Q: A phenylalanine on a strand, with a helix and loops nearby, marks the binding site on UPF0102 protein E7326_03090 from Clostridia. The binder is a nanobody, numbered sequentially along its chain rather than by an antibody scheme.

The target is: MSGSDIVRVGLLGEMIALAALRRKGMKLVCRRYRGGSGEIDLVMQDGKTLVFTEVKYRPMGRVGDGLHAVMQDKRRRLRSAAAHYLAAHPGQLADVRFDCVEVTRAGIRHVKNAF

The starting nanobody is: QVQLVESGGGLVQAGGSLRLSCAVSGRLSDNYAVGWFRQAPGKEREFVATIGNFADRTLYADSVKGRFTISRDTAKNMVFLQMNSLKIEDTALYYCAVRESRNMGLLRDAEDAAYWGQGTQVTVSS

A model of the two together, with the target as the first chain:
């Protein structure tokens, strides 16, 4: 599987996750924010809370599959990018949270405060 | 129970410096924010500075910007307020306070505080 195919698969998962989050009443702030040492798939607004969202797209996997070591590195990179986002938006005083959305063949799982 | 103990207050000449400390003890969630507030005689309590538990995000009242610095030692559950270039108008009883929430936030409004310290007096003389 080429790097181009991997990127295309990731974008599909993000589209599915975004639609699911919007159905829950969340609003999109921006997509694919890059900063610091990482990237944020979706920056969402959930009421008064700014939500930095990681999307895991596993069309052949099961919900909950993961490696703790990989999660620790992703947590660090996601938090680095979020810190960069807040520094670039100093007027943003909202509470923040880090969510994960897993998209699999079996369904969508939204985990609040995953990171 | 959560307890907050302030220290470091005292008498100082205008232009001088003081460093306030807030020791936080007891069980708190991982997501707590700390704020410093102050109250001068005959005035309402006012916000001074806050620090959250994410990315050292800080906010200062306009009256103290550039002179005061809030910092946090998370491992020791200590919060500090470095006060430089002190003015007579800074004379007040200084309180630390803690806000707990499910999300990582700041403590700007006194009404959001869950716990308060007893206060430490700062007196600035001419």
């Amino acid at each position: 599987m080429s790097g181009s195919d991997i990127v295309r698969v990731g974008l599909l998962g993000e589209m599915i996750a975004l639609a699911a989050l919007r159905r829950k009443g969340m609003k999109l702030v921006c997509r694919r924010y890059r900063g610091g040492s990482g990237e944020i798939d979706l920056v969402m607004q959930d009421g008064k809370t700014l939500v930095f969202t990681e999307v895991k797209y596993r069309p052949m996997g099961r919900v909950g599959d993961g490696l703790h070591a990989v999660m620790q590195d992703k947590r660090r990179r996601l938090r680095s990018a979020a810190a960069h986002y807040l520094a670039a938006h100093p007027g943003q005083l909202a509470d923040v949270r880090f969510d994960c959305v897993e998209v699999t063949r079996a369904g969508i799982r939204h985990v609040k405060n995953a990171f | 129970q959560v307890q907050l103990v302030e220290s470091g207050g005292g008498l100082v000449q205008a232009g001088g410096s003081l460093r306030l400390s807030c020791a936080v003890s007891g069980r708190l969630s991982d997501n707590y924010a700390v704020g410093w507030f102050r109250q001068a005689p005959g005035k309402e309590r006012e916000f001074v500075a806050t620090i959250g538990n994410f990315a050292d995000r800080t906010l200062y009242a306009d009256s103290v910007k550039g002179r005061f610095t809030i910092s946090r030692d998370t491992a020791k559950n200590m919060v500090f307020l470095q006060m430089n270039s002190l003015k007579i108008e800074d004379t007040a009883l200084y309180y630390c306070a803690v806000r707990e929430s499910r999300n990582m936030g700041l403590l700007r409004d006194a009404e959001d505080a869950a716990y308060w310290g007893q206060g430490t007096q700062v007196t600035v003389s001419s």

How do they meet?

A: All structures and effects on binding here are computed by a prediction model, not measured in a laboratory. In the binder's CDR2, Phe54 rests against that target phenylalanine, Phe98, and the helix residues Arg79, Ala82, Ala83 and Leu86. Binder Ala55 meets target Ala83, Leu59 meets target Leu93, and Arg57 lies against target Leu86 while hydrogen bonding to the Ala94 backbone.

In CDR3, Arg99 forms a salt bridge with target Asp95, and Asn103 touches that aspartate and hydrogen bonds to target Thr49. Binder Met104 contacts target Arg79 and Phe98, and its backbone hydrogen bonds to that of Val96.

Q: Would the Met104Phe variant be a stronger or a weaker candidate for binding the target?

A: Stronger, the prediction suggests, so it becomes the incumbent, the design that new mutations are made on and compared with. Phenylalanine keeps methionine's contacts and backbone hydrogen bond, and adds packing against target Val96. A rigid ring probably fills this hydrophobic patch better than a flexible chain.

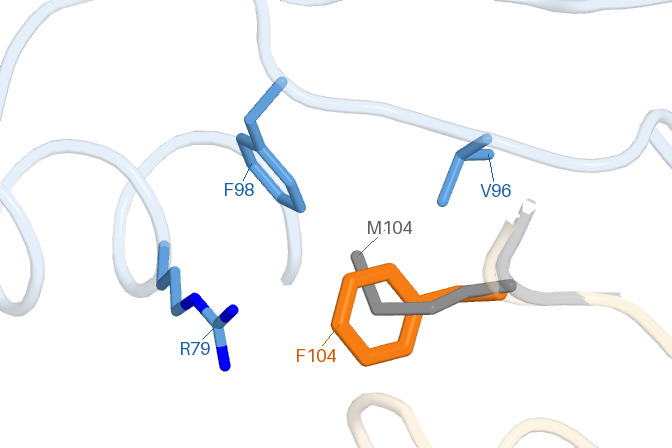
Met104Phe is shown with the old side chain gray, the new one orange, and target Arg79, Val96 and Phe98 blue. Here and below, any dashes link polar atoms that lie close in one sampled model; some don't hold up in repeat predictions, and the text doesn't count them.

Q: Is Phe54Gly with Leu59Phe expected to increase affinity?

A: No; a large decrease is expected. The model cannot place this design reliably, so its contacts are unknown. Glycine removes the ring that spans the target's helix and Phe98, a likely cost, though the bulkier residue 59 beside target Leu93 may contribute.

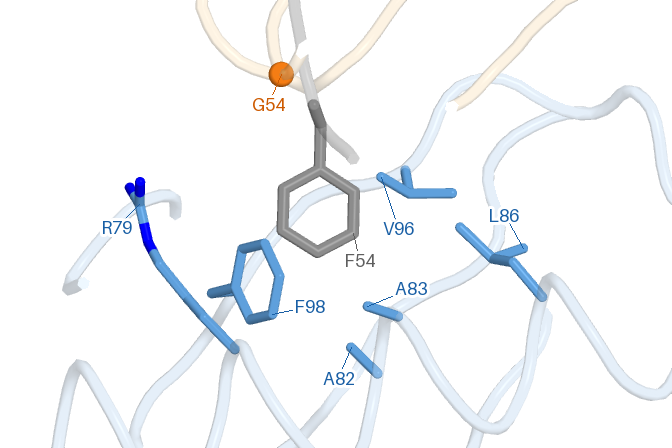
Phe54Gly is laid onto the earlier design's pose, near target Arg79, Ala82, Ala83, Leu86 and Phe98.

Q: Which label fits Asn53Gly, Arg57Tyr and Arg108Glu together: beneficial, detrimental or neutral?

A: Strongly detrimental in the prediction, with no dependable binding arrangement. In the incumbent, binder Asn53 has no stable contact and Arg108 only grazes target Leu93. Arg57 has both packing and a hydrogen bond to lose, making its replacement the leading suspect, but the effects are not separated.

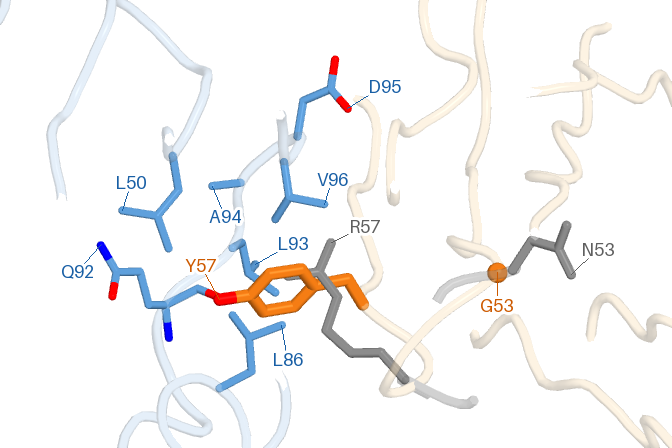
Arg57Tyr and Asn53Gly appear with target residues including Leu86, Gln92, Leu93 and Ala94.

Q: Would Phe104Trp make a stronger or a weaker candidate?

A: Weaker, according to the model, so Phe104 stays. Tryptophan reaches the same target residues, Arg79, Val96 and Phe98, and keeps the backbone hydrogen bond. The contacts do not explain the decline; perhaps the larger ring fits less comfortably.

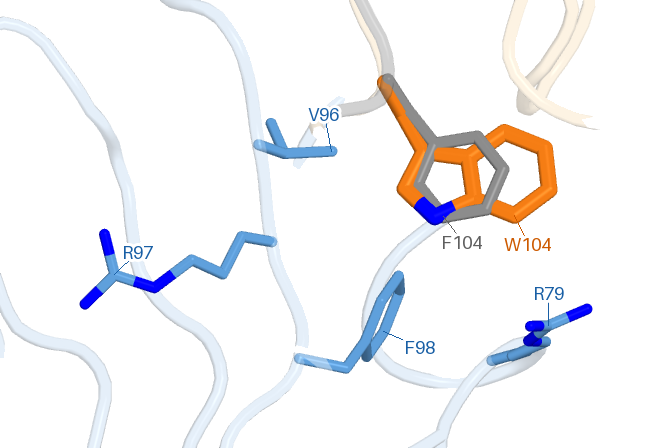
Phe104Trp is drawn beside target Arg79, Val96, Arg97 and Phe98.

Q: Should Ser101Ala with Phe104Leu raise affinity?

A: No; a decrease is predicted. Binder residue 101 has no lasting contact in either form. Leucine keeps the interactions with target Val96 and Phe98 but does not reach Arg79. It may fill the space less well than a flat ring, although an effect of Ser101Ala cannot be excluded.

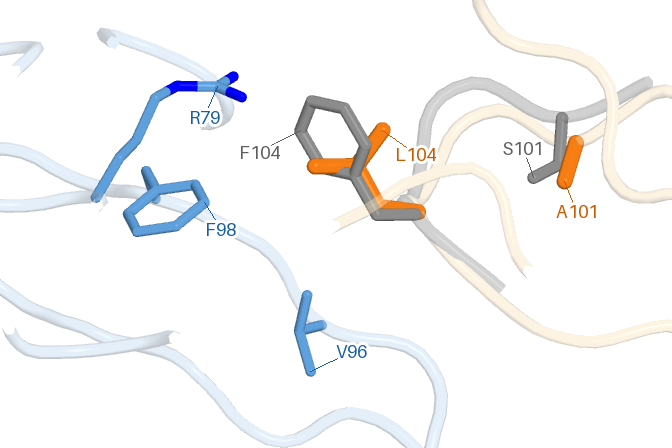
Phe104Leu and Ser101Ala are shown with target Arg79, Val96 and Phe98.

Q: Choose one label for Arg57Trp, Phe104Leu and Arg108Tyr: beneficial, detrimental or neutral.

A: Detrimental, by a large computed margin, and no trustworthy complex emerges. The previous design carries Leu104 and still docks, which points toward the arginine replacements. Tryptophan at 57 plausibly cannot reproduce arginine's reach past target Leu86 to the loop backbone.

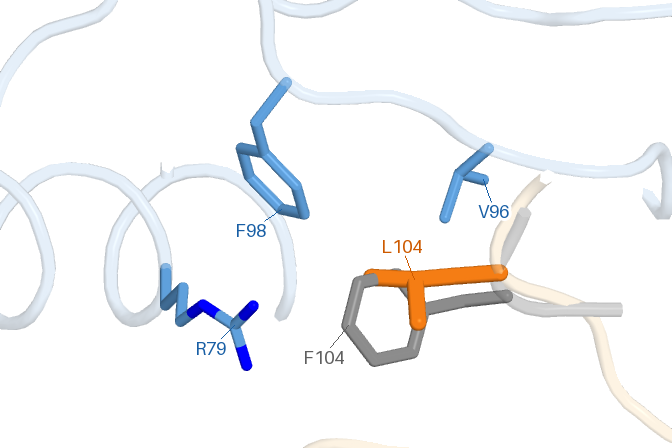
Phe104Leu appears beside target Arg79, Val96 and Phe98.

Q: Would Leu106Phe with Asp112Glu be a stronger or a weaker candidate?

A: Stronger, as modelled, and both join Phe104 in the incumbent. In CDR3, Leu106 only brushes target Leu93 and Asp95, whereas Phe106 settles against Leu93. That hydrophobic contact is the likelier source of the gain, since residue 112 has no regular contact before or after, but neither mutation is tested alone.

Elsewhere, binder Arg57 loses its hydrogen bond to the target's Ala94 backbone and now bonds to that of Gln92. Phe104 also no longer leans on target Arg79.

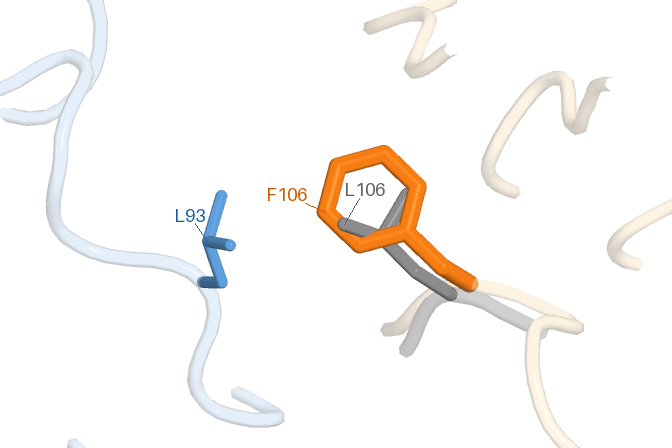
Leu106Phe is shown next to target Leu93.

Q: Are Phe54Lys, Arg57Tyr and Phe104Trp together expected to increase affinity?

A: No; a steep fall is expected, and the binder's placement is uncertain. Lysine puts a charge where Phe54 meets a largely nonpolar surface, tyrosine replaces the arginine that bonds to target Gln92, and Trp104 is already unfavorable in an earlier design. Any of them could contribute.

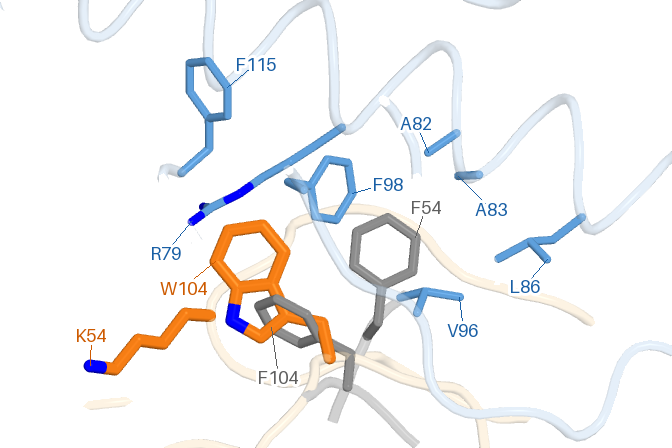
Phe104Trp and Phe54Lys are drawn with target residues including Arg79, Leu86, Val96 and Phe98.

Q: Is Gly52Leu beneficial, detrimental or neutral?

A: Severely detrimental, by prediction. Neither residue at this CDR2 position holds a target contact. The design even gains packing, of binder Phe54 on target Val96, Ala55 on Ala83 and Phe104 on Arg79, so contacts do not account for the result. The loop may need glycine's small size or backbone freedom.

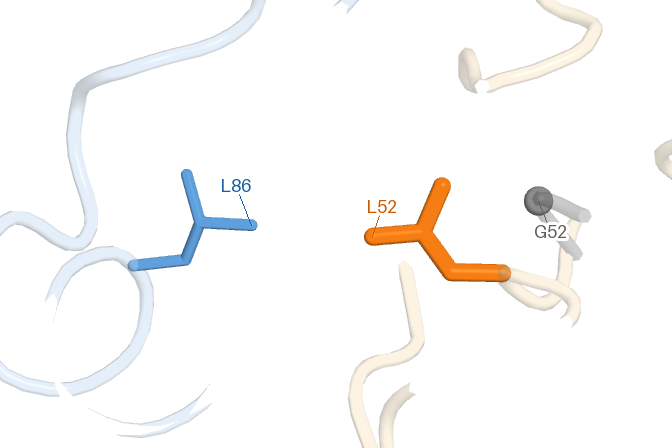
Gly52Leu is shown with target Leu86.

Q: Would Phe54Trp, Arg99Asp and Gly105Asp give a stronger or a weaker candidate?

A: Much weaker, the model suggests, with no convincing docked structure. Binder Arg99 pairs with target Asp95, and Gly105 lightly touches it. Aspartates there would remove the salt bridge and probably repel Asp95, while tryptophan at 54 may crowd the helix.

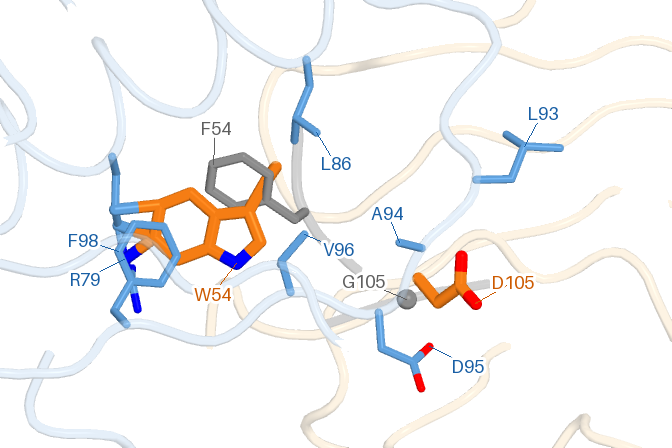
Phe54Trp and Gly105Asp appear with target residues including Arg79, Leu86, Asp95 and Phe98.

Q: Is Arg57Lys expected to increase affinity?

A: No; a large drop is expected. Arginine lies along target Leu86 and hydrogen bonds to the Gln92 backbone, whereas lysine merely skims Leu86 and Pro90. This mutation stands alone and preserves the charge, so the position appears to need arginine's flat, hydrogen-donating guanidinium group and its reach.

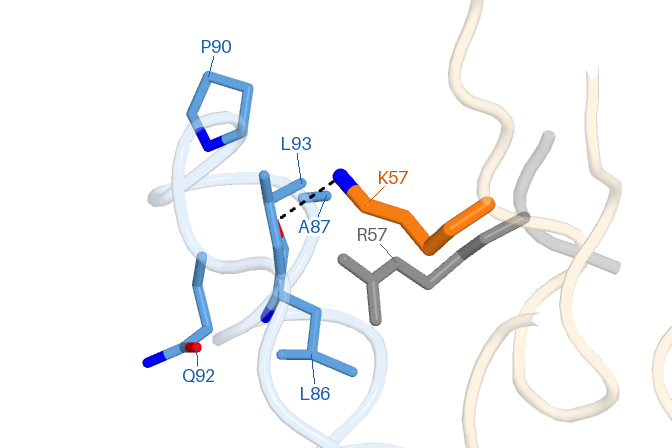
Arg57Lys is drawn among target Leu86, Ala87, Pro90, Gln92 and Leu93.

Q: Which label suits Arg57Ser, Phe104Lys and Gly105Val: beneficial, detrimental or neutral?

A: Highly detrimental in the model, which finds no reliable way to seat the binder. Serine is probably too short to replace Arg57, lysine brings charge to the patch formed by target Val96 and Phe98, and valine adds bulk near Asp95. Their individual shares are unknown.

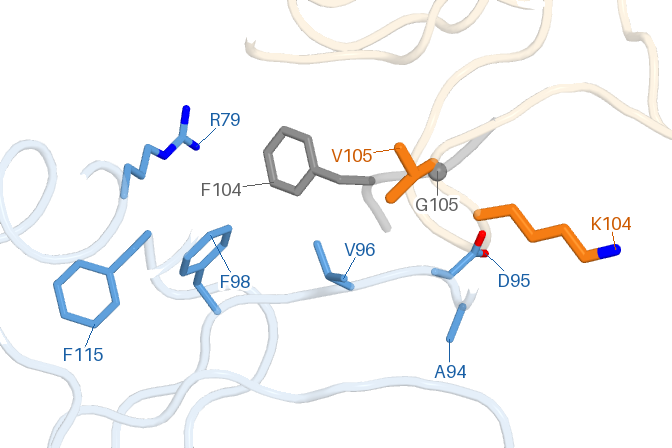
Phe104Lys and Gly105Val are laid onto the earlier design's pose, near target Asp95, Val96 and Phe98.

Q: Would Gly52Leu with Arg102Pro be a stronger or a weaker candidate?

A: Far weaker, as predicted. In CDR3, Arg102's glancing contact with target Asn113 becomes a backbone hydrogen bond with proline in place. Leu52 still has no stable contact. Binder Phe54 gains target Val96 and Ala55 gains Ala83, but Leu59 loses Leu93. Gly52Leu alone causes a large decline, so it could explain this one.

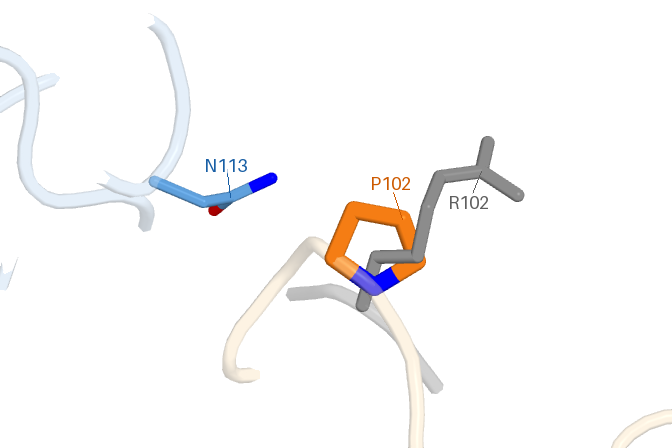
Arg102Pro is shown beside target Asn113.

Q: Should Asp56Asn increase affinity?

A: No; essentially no change is expected, and the incumbent keeps Asp56. Neither side chain at this CDR2 position engages the target steadily, so its charge seems to matter little.

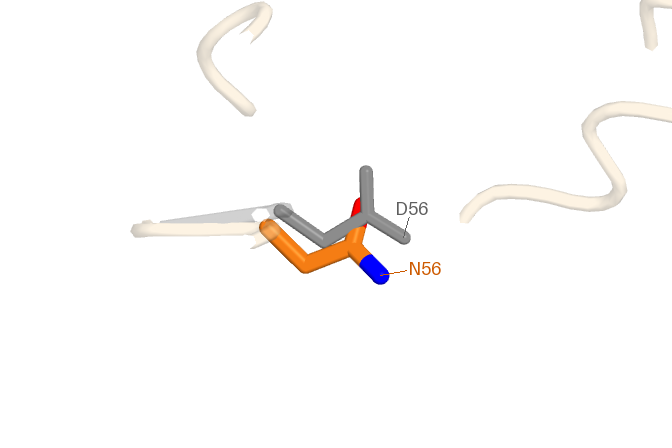
Asp56Asn is shown with no target residue close enough to draw.

Q: Choose one label for Tyr32Arg, Arg102Pro and Ala114Ser: beneficial, detrimental or neutral.

A: Beneficial, the model predicts, and all three enter the incumbent. Binder residues 32 in CDR1 and 114 in CDR3 have no persistent contact before or after, and Pro102 only grazes target Asn113, as arginine does. The contacts leave the gain unexplained. Proline might stiffen CDR3 usefully, but no single mutation can be credited.

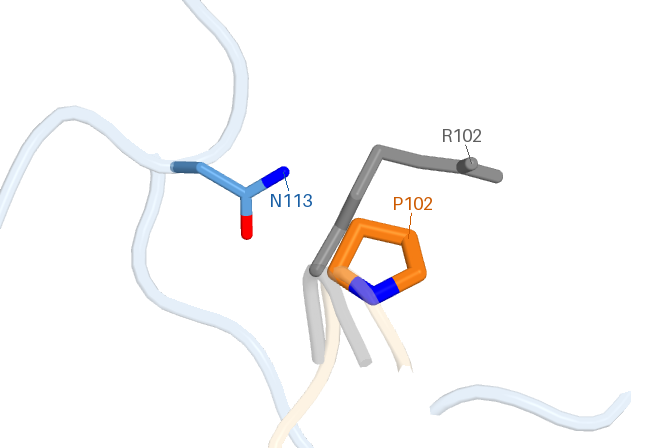
Arg102Pro appears with target Asn113.

Q: Would Pro102Arg, Arg108Pro and Ala110Pro make a stronger or a weaker candidate?

A: Weaker, by the prediction, so the incumbent stands. The restored Arg102 rests against target Asn113, binder residue 108 loses its faint touch on target Leu93, and residue 110 stays out of steady contact. Removing one proline and adding two may alter the shape of CDR3 enough to outweigh the added packing.

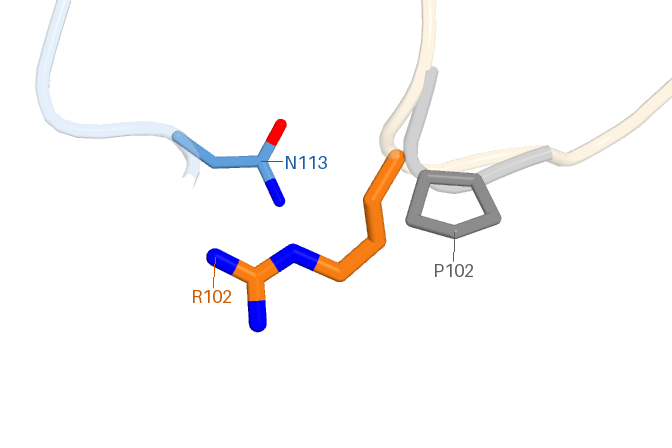
Pro102Arg is drawn next to target Asn113.

Q: Is Asp56Asn with Glu100Gln expected to increase affinity?

A: No; it is expected to stay about the same, and neither mutation is kept. Both swap an acid for its amide at a binder position with no consistent target contact in either form.

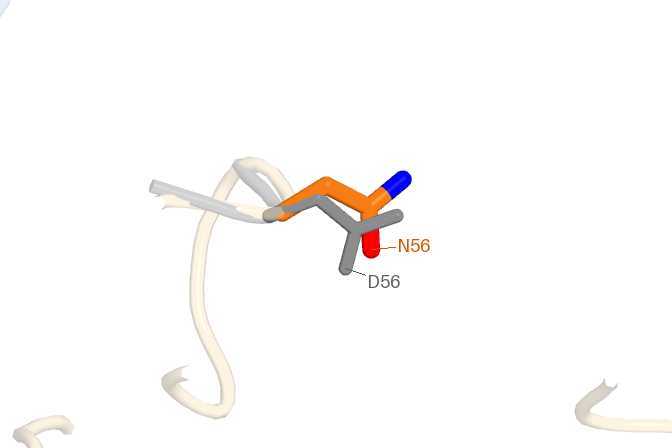
Asp56Asn appears without any target residue near enough to be drawn.

Q: Which design comes out best overall?

A: The one carrying Tyr32Arg, Arg102Pro, Met104Phe, Leu106Phe, Asp112Glu and Ala114Ser. It is predicted to be a far better binder than the start, and its interface is modelled with confidence.

Its sequence is: QVQLVESGGGLVQAGGSLRLSCAVSGRLSDNRAVGWFRQAPGKEREFVATIGNFADRTLYADSVKGRFTISRDTAKNMVFLQMNSLKIEDTALYYCAVRESPNFGFLRDAEEASYWGQGTQVTVSS

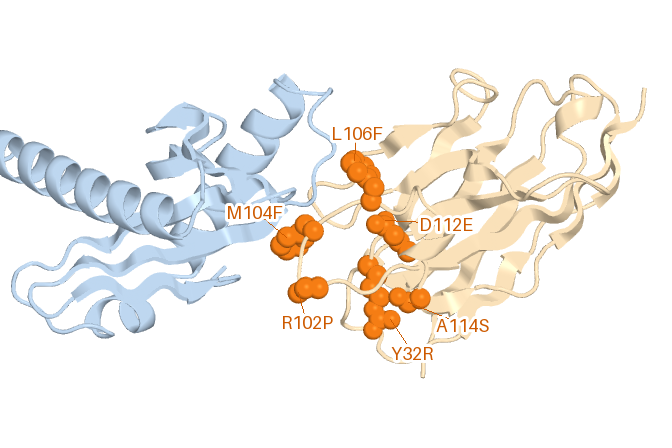
The whole final complex has the target in pale blue and the binder in pale orange, with side chains that differ from the start as orange spheres.

Q: What does this target want from a binder?

A: The predictions favor aromatic packing supported by well-placed polar contacts. Binder Phe54 covers the target's helix and Phe98. At 104, phenylalanine is preferred to methionine or tryptophan, and probably to leucine, lying against target Val96 and Phe98 while its backbone bonds to Val96. Binder Leu59 and Phe106 supply hydrophobic partners for target Leu93.

Position 57 calls for arginine, which meets target Leu86 and the Gln92 backbone as lysine does not. Binder Arg99 pairs with target Asp95, with Asn103 alongside. Pro102 belongs to a favored combination, though its own contribution is unresolved, and the binder's negative charges at 56 and 100 seem dispensable.

The predictions argue against leucine in place of Gly52 and against replacing Arg57. On the less direct evidence of combined mutations, they also discourage losing Phe54, putting charge at 54 or 104, placing acids near target Asp95, and adding prolines at 108 and 110.